The target is a flavodoxin-like domain-containing protein from a Bacillota bacterium, and the sequence used here may represent a single domain of it.

Target sequence: MRALILYSSTGKLDELVKGLESGLRSVGYDVQLMEAAAALSTPAVSAGRYDLICVGSPAEGLFGGSIAADVNAAIKHFSRLQGRPCAAFVKARLIGSSRSLRTLMEAMESQGAWVQDFAAVGTPADAYRLGRRLQSVQQL

The starting design is a helical minibinder of 77 residues: NELEKAMKIIKKKIKKLKEVKGDPKALSKLYKEAADLVIKHDSDEIHEVWAKFFKVYKKLSKPALAKEKEEKEEEEN

Here is the predicted structure of the unmutated complex.
Amino acid sequence: MRALILYSSTGKLDELVKGLESGLRSVGYDVQLMEAAAALSTPAVSAGRYDLICVGSPAEGLFGGSIAADVNAAIKHFSRLQGRPCAAFVKARLIGSSRSLRTLMEAMESQGAWVQDFAAVGTPADAYRLGRRLQSVQQL
Amino acid sequence: NELEKAMKIIKKKIKKLKEVKGDPKALSKLYKEAADLVIKHDSDEIHEVWAKFFKVYKKLSKPALAKEKEEKEEEEN
Repeated sequence: MRALILYSSTGKLDELVKGLESGLRSVGYDVQLMEAAAALSTPAVSAGRYDLICVGSPAEGLFGGSIAADVNAAIKHFSRLQGRPCAAFVKARLIGSSRSLRTLMEAMESQGAWVQDFAAVGTPADAYRLGRRLQSVQQL
Repeated sequence: NELEKAMKIIKKKIKKLKEVKGDPKALSKLYKEAADLVIKHDSDEIHEVWAKFFKVYKKLSKPALAKEKEEKEEEEN
């Protein structure tokens, strides 16, 4: 099973992404990491080679409700997201994480993705638990 | 208790999914309502109920979306 973690190059997500990667590997995924900037710099990126795509953003906006522009653009840049199993995560903060998570899910859904799981994650341990839960995405 | 109430609502929405099968907009509305409850009450227990909801949602939504796509293509001719 092959998973991609696509995440904003902003918002200091690296430790959360490492936690998520560890959780995914623990349940049998081979994991590739891709920053949004790298995806945007690549002329042809396809979701078709992955069994799961996890997309991560910081929560942005004065009261939350926004996602990072780079990951929003990267979602639109990827081909073959339609029908693809996906998960959404945002870096938790005190105010607005839930609104930003919903915005991220909507952006993915607009491309036809199946957003099967989602979380606001505050620590690498939270991200690890999400990664382990994503084993069920490949089950009936 | 607010968590238990939310979980019961999601379980009821599973039944509602079956009542509106074949209607992608109604299915999508139920998905959004259930997801909002999961986001609001985030716990291991509610995610277990969500997994059951999503399984039914996906099973009903795949054929409904495929049929809608076929109908649009026929209208273009």

The site centres on target residues W114 to F118, where a loop runs into a strand, and includes a helical face from S98 to E109, along with R133 and L140. The binder meets it with its second and third helices. All structures and changes in binding described here are computed, and none is measured. Each trial makes substitutions in the baseline, the best design up to that point, and they are carried forward only if predicted binding improves.

## Trial 1: F54D+K62W

In binder helix 3, F54 rests against target W114, V115 and Q116, while K62 grazes W114. The model output for F54D+K62W is severely impaired binding. D54 hardly reaches V115 and Q116, W62 only brushes target G112 and A113, and the binder shifts on the site. Placing a carboxylate where a ring covered the loop is probably costly, although W62 may share the blame.

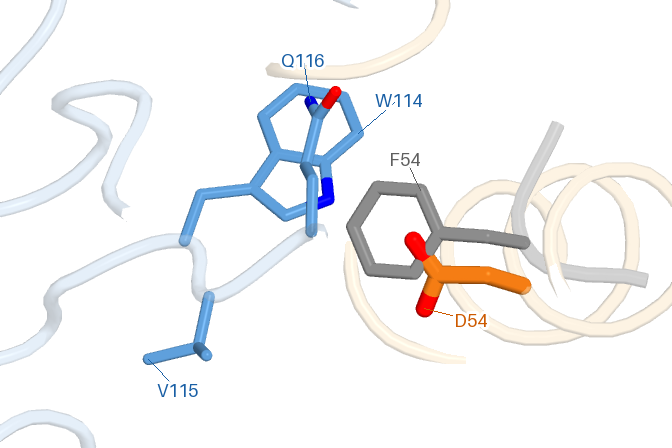
F54D beside target W114, V115 and Q116, with the old side chain in gray, the new one in orange and target residues in blue. In every panel, a dashed line is a polar contact in that particular model; the text counts only contacts that most of the models share.

## Trial 2: D36N+Y57F

Binder D36, in helix 2, forms a salt bridge with target R102, and Y57, in helix 3, lies against target W114. The D36N+Y57F variant is predicted to lose affinity. The neutral N36 scarcely meets R102, and F57 has no stable partner, though binder K58 now reaches W114. Either lost interaction could explain the decline.

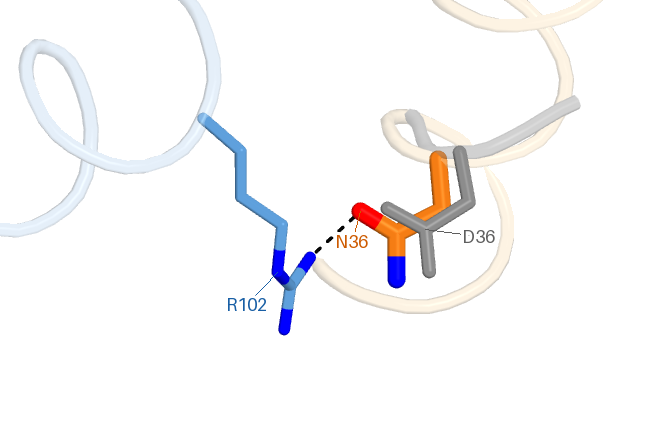
D36N beside target R102.

## Trial 3: H47K+K69A

In binder helix 3, H47 hydrogen-bonds to target D117 and R133, whereas K69 makes no lasting contact. For the H47K+K69A variant, predicted affinity falls relative to the baseline. K47 gains a salt bridge with D117 and a hydrogen bond to the target backbone at F118, but it also brings a positive charge close to R133. That repulsion may outweigh the new bonds.

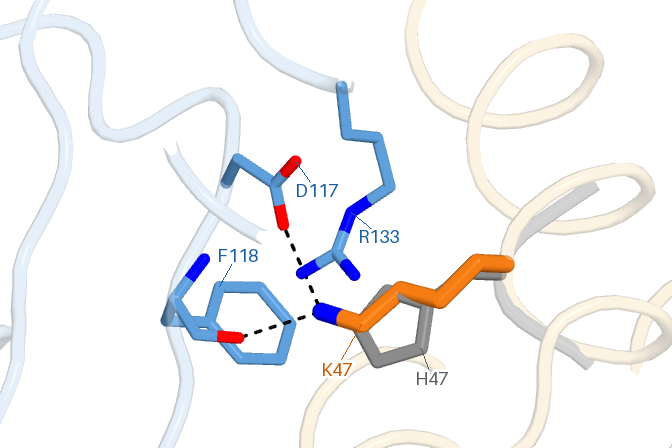
H47K among target D117, F118 and R133.

## Trial 4: I39F+Y57F

Binder I39, in helix 2, sits against target S98, L101 and F118, and Y57 against target W114. With I39F+Y57F, computed binding goes down sharply. F39 keeps those neighbours and adds target R102 and M105, while F57 still touches W114. The contacts do not explain the loss, although a rigid ring may fit poorly at position 39.

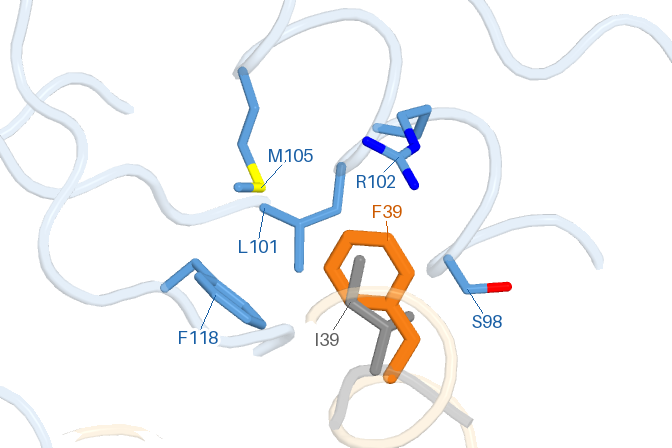
I39F with target S98, L101, R102, M105 and F118.

## Trial 5: I39Y+K69E

Tyrosine replaces binder I39 beside target S98, L101 and F118, and the charge of K69, which has no steady partner, is reversed. In the case of I39Y+K69E, modelled binding suffers greatly. Y39 hydrogen-bonds to the S98 backbone and contacts L101 and target A120, but leaves F118, while E69 stays unengaged. A new polar bond plausibly does not repay the lost nonpolar packing.

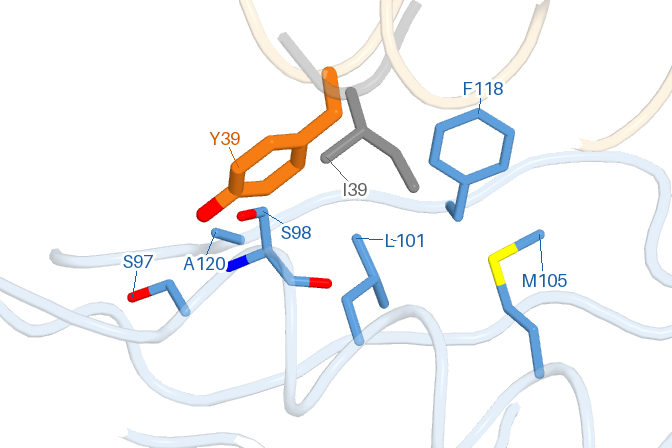
I39Y with target residues including S98, L101, F118 and A120.

## Trial 6: A35M+K62R

Binder A35, in helix 2, touches target F118, and K62 lies at the fringe of target W114. The model output for A35M+K62R is impaired binding. M35 reaches target M105 as well as F118, and R62 remains marginal. No lost contact accounts for the result, but there may be little room for a long side chain at position 35.

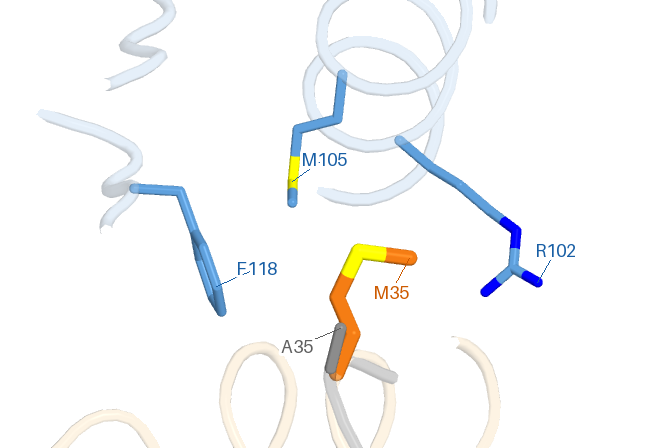
A35M near target R102, M105 and F118.

## Trial 7: I39F+L65N

Binder I39, next to target S98, L101 and F118, changes together with L65, which meets target W114 from late in helix 3. The I39F+L65N variant is expected to lose affinity. F39 again extends to target R102 and M105, N65 lets go of W114, and binder K55 parts from target L140. Both the bulky ring and the lost leucine contact are plausible causes.

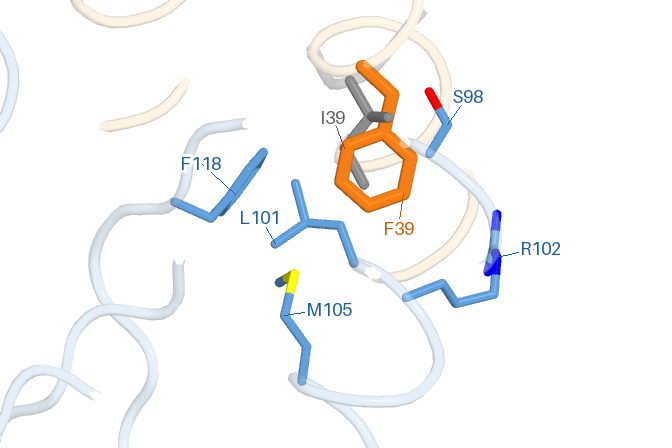
I39F against target S98, L101, R102, M105 and F118.

## Trial 8: Y57L+K69R

Binder Y57 leans on target W114, while K69 has no regular contact. For the Y57L+K69R variant, computed affinity falls below that of the baseline. L57 still meets W114 and R69 remains free, but binder A35 loses touch with target F118. Leucine may be a poorer match than tyrosine for the broad indole ring.

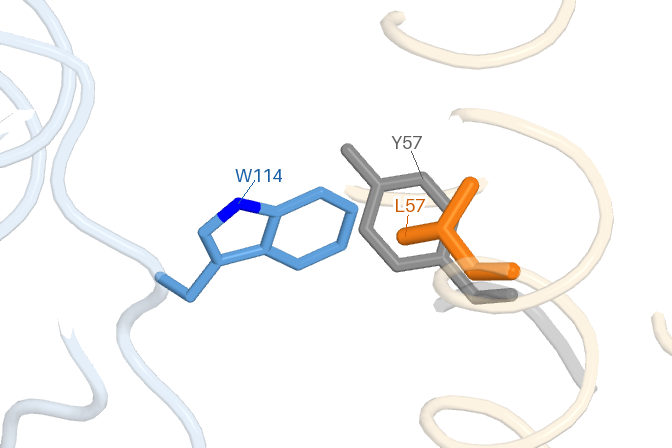
Y57L beside target W114.

## Trial 9: Y31L+Y57F

Binder Y31, in helix 2, lies against target E109 and hydrogen-bonds to it and to the V115 backbone, while Y57 contacts target W114. With Y31L+Y57F, predicted binding goes down. L31 makes neither bond and only skims E109, and F57 has no persistent contact. The cost could arise at either position.

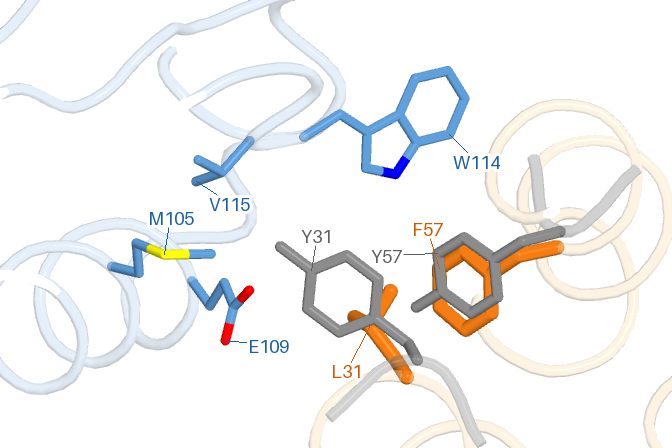
Y31L+Y57F with target M105, E109, W114 and V115.

## Trial 10: Y31M+I39M

Methionine replaces both binder Y31, the partner of target E109 and V115, and I39, the neighbour of target S98, L101 and F118. In the case of Y31M+I39M, modelled binding improves, and the variant becomes the baseline. M31 gives up the tyrosine's hydrogen bonds, M39 keeps the isoleucine's neighbours, and binder K58 settles against target W114. The flexible, unbranched M39 may fit its hollow better, but the contacts do not establish this, and neither substitution is tested alone.

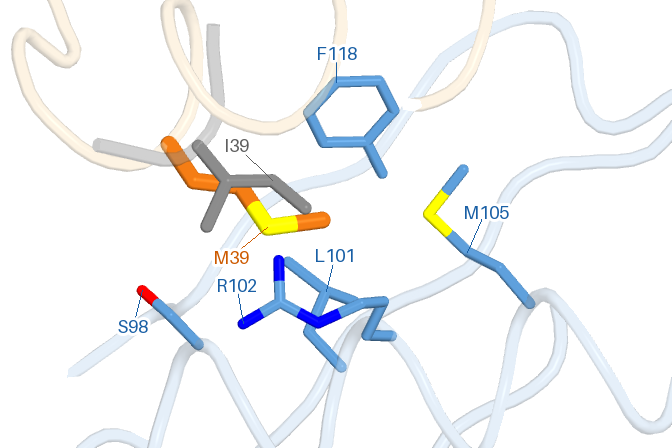
I39M with target S98, L101, R102, M105 and F118.

## Trial 11: V38M+M39S

In binder helix 2, V38 and M39 both touch target F118, and M39 also meets S98 and L101. The model output for V38M+M39S is greatly impaired binding. The binder cannot be placed reliably, so its new contacts are unknown. Serine probably leaves the nonpolar patch uncovered, and the longer M38 may crowd F118.

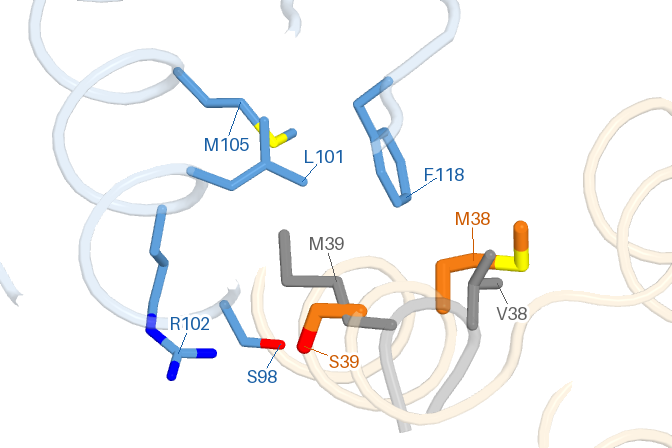
V38M+M39S laid onto the baseline pose, with target S98, L101, R102, M105 and F118.

## Trial 12: H47Y+F54Y

Binder H47 bonds to target D117 and R133, and F54 covers target W114, V115 and Q116. The H47Y+F54Y variant is predicted to lose much of its affinity. No dependable binding geometry emerges, so there are no contacts to explain the loss or to assign it to either tyrosine.

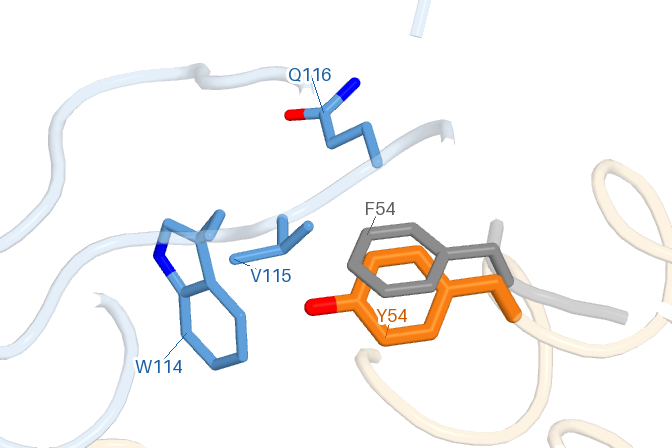
F54Y superimposed on the baseline pose, beside target W114, V115 and Q116.

## Trial 13: M31R+S61M

Binder M31 only grazes target E109, and S61, in helix 3, touches target W114. For the M31R+S61M variant, predicted affinity rises, and both substitutions enter the baseline. R31 lies along E109 and forms a salt bridge with it, while M61 rests on W114. Charge pairing and a larger nonpolar surface against the indole may both contribute.

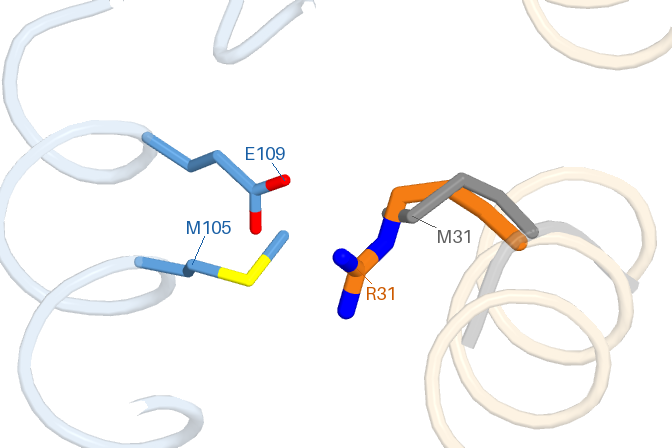
M31R near target M105 and E109.

## Trial 14: F54L+K62R

Binder F54 spans target W114, V115 and Q116, and in this baseline K62 also lies against W114. With F54L+K62R, computed binding goes down steeply. L54 retains only Q116, R62 keeps the W114 contact, and binder M39 loses target S98. The likeliest reason is that leucine cannot cover the loop as an aromatic ring does.

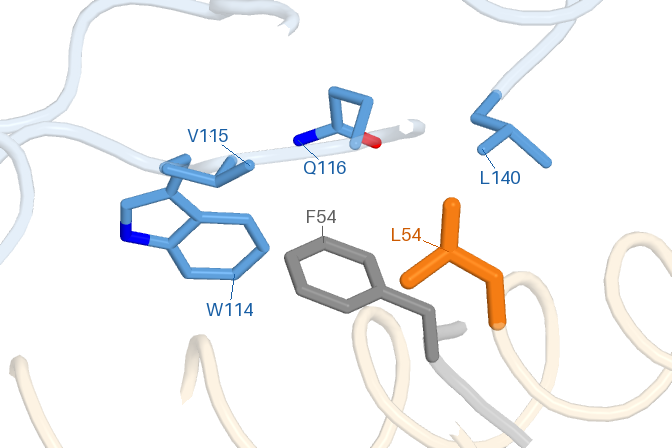
F54L with target W114, V115, Q116 and L140.

## Trial 15: M39I+F54A

Binder M39, now touching target S98, L101, R102 and F118, reverts to isoleucine, and F54, on target W114 to Q116, becomes alanine. In the case of M39I+F54A, modelled binding suffers heavily. I39 misses L101, A54 has no stable contact, and binder K62 separates from W114. Removal of the ring probably dominates, in keeping with trials 1 and 14, though the reversion may add to the loss.

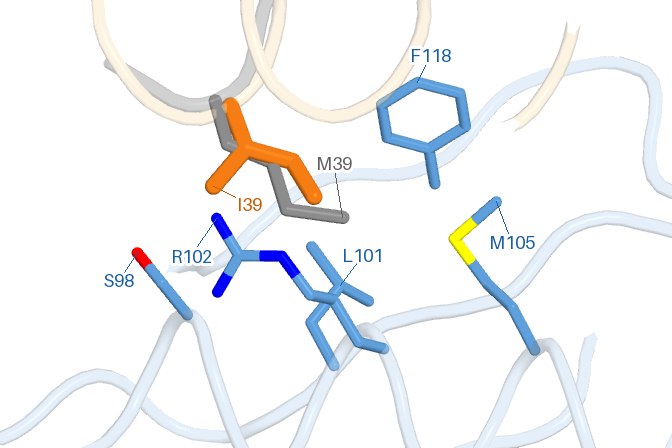
M39I among target S98, L101, R102, M105 and F118.

## Trial 16: D42P+F54Y

Binder D42 lies in the loop between helices 2 and 3 without a steady target partner, while F54 covers target W114, V115 and Q116. The model output for D42P+F54Y is improved binding, making this the new baseline. Y54 preserves the ring's contacts and adds a hydrogen bond to the V115 backbone, and binder H47 gains target F118. P42 stays off the target but may stiffen the loop. Because F54Y also features in the large loss of trial 12, any benefit from its hydroxyl appears to depend on context.

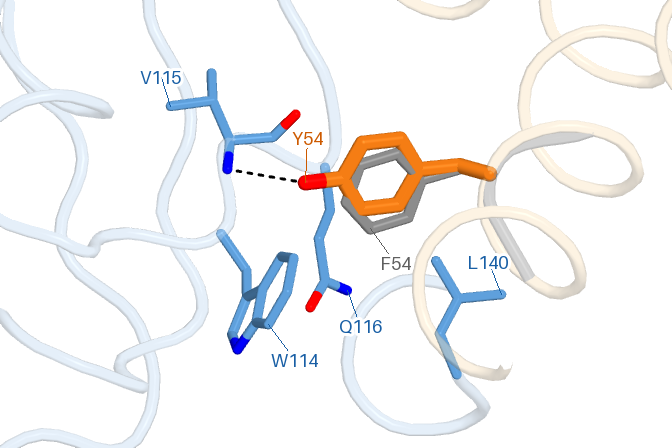
F54Y with target W114, V115, Q116 and L140.

## Trial 17: K11R+H47Y

Binder K11, in helix 1, has no lasting target contact, whereas H47 bonds to target D117 and R133 and touches F118. The K11R+H47Y variant is expected to keep roughly the affinity of the baseline and is not adopted. Y47 still lies against F118 and R133 but trades the histidine's bonds for one to the F118 backbone. R11 remains free, and binder K32 gains a salt bridge with target E106. These gains and losses may cancel.

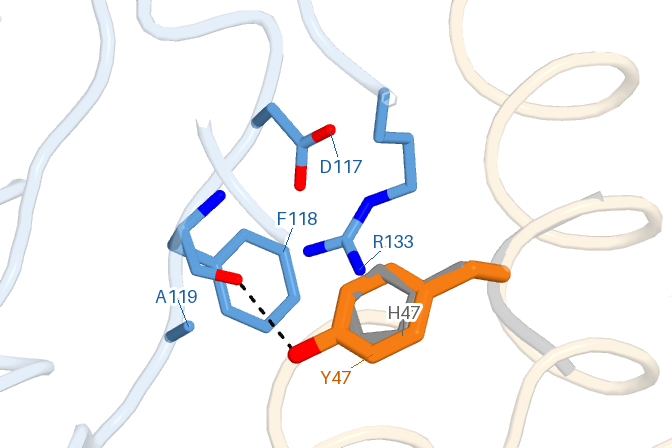
H47Y among target D117, F118, A119 and R133.

## Trial 18: K18P+E19K

Binder K18 and E19 belong to helix 1, and neither engages the target. For the K18P+E19K variant, predicted affinity stays about level, and the baseline is retained. P18 and K19 likewise find no partner, which probably explains why a proline and a charge reversal matter so little here.

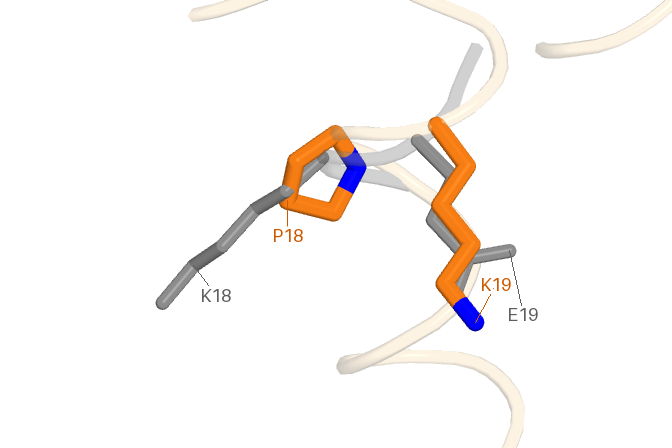
K18P+E19K, with no target residue near enough to be drawn.

## The resulting design and its site

The best design overall is that of trial 16, which carries Y31R+I39M+D42P+F54Y+S61M relative to the start and is predicted to bind far better.

Final sequence: NELEKAMKIIKKKIKKLKEVKGDPKALSKLRKEAADLVMKHPSDEIHEVWAKFYKVYKKLMKPALAKEKEEKEEEEN

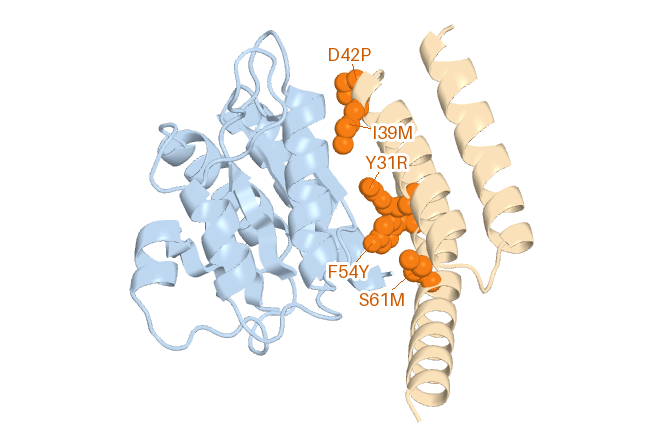
The whole final complex, with the target in pale blue, the binder in pale orange and the side chains that differ from the start as orange spheres.

The final interface is modelled with confidence and is built around target F118 and W114. Since substitutions are made in pairs, preferences at single positions remain inferences. Around F118, the predictions favor a small A35, a compact V38 and a flexible, nonpolar methionine at binder position 39. Binder W50, which is never varied, also covers F118 and bonds to the target backbone at Q116. Along the W114 loop, they favor an aromatic ring at binder position 54, with tyrosine alongside P42 faring best, supported by Y57, M61 and the lysines at 58 and 62.

At the polar margins, the predictions favor complementary partners: binder R31 for target E109, binder D36 for target R102, and histidine at binder position 47 between target D117 and R133, where tyrosine is tolerated in only one of two settings. They disfavor designs with aromatic residues or serine at 39, nonaromatic residues at 54, methionine at 35 or 38, a neutralised D36, a replaced Y57, or a lysine at 47 beside target R133.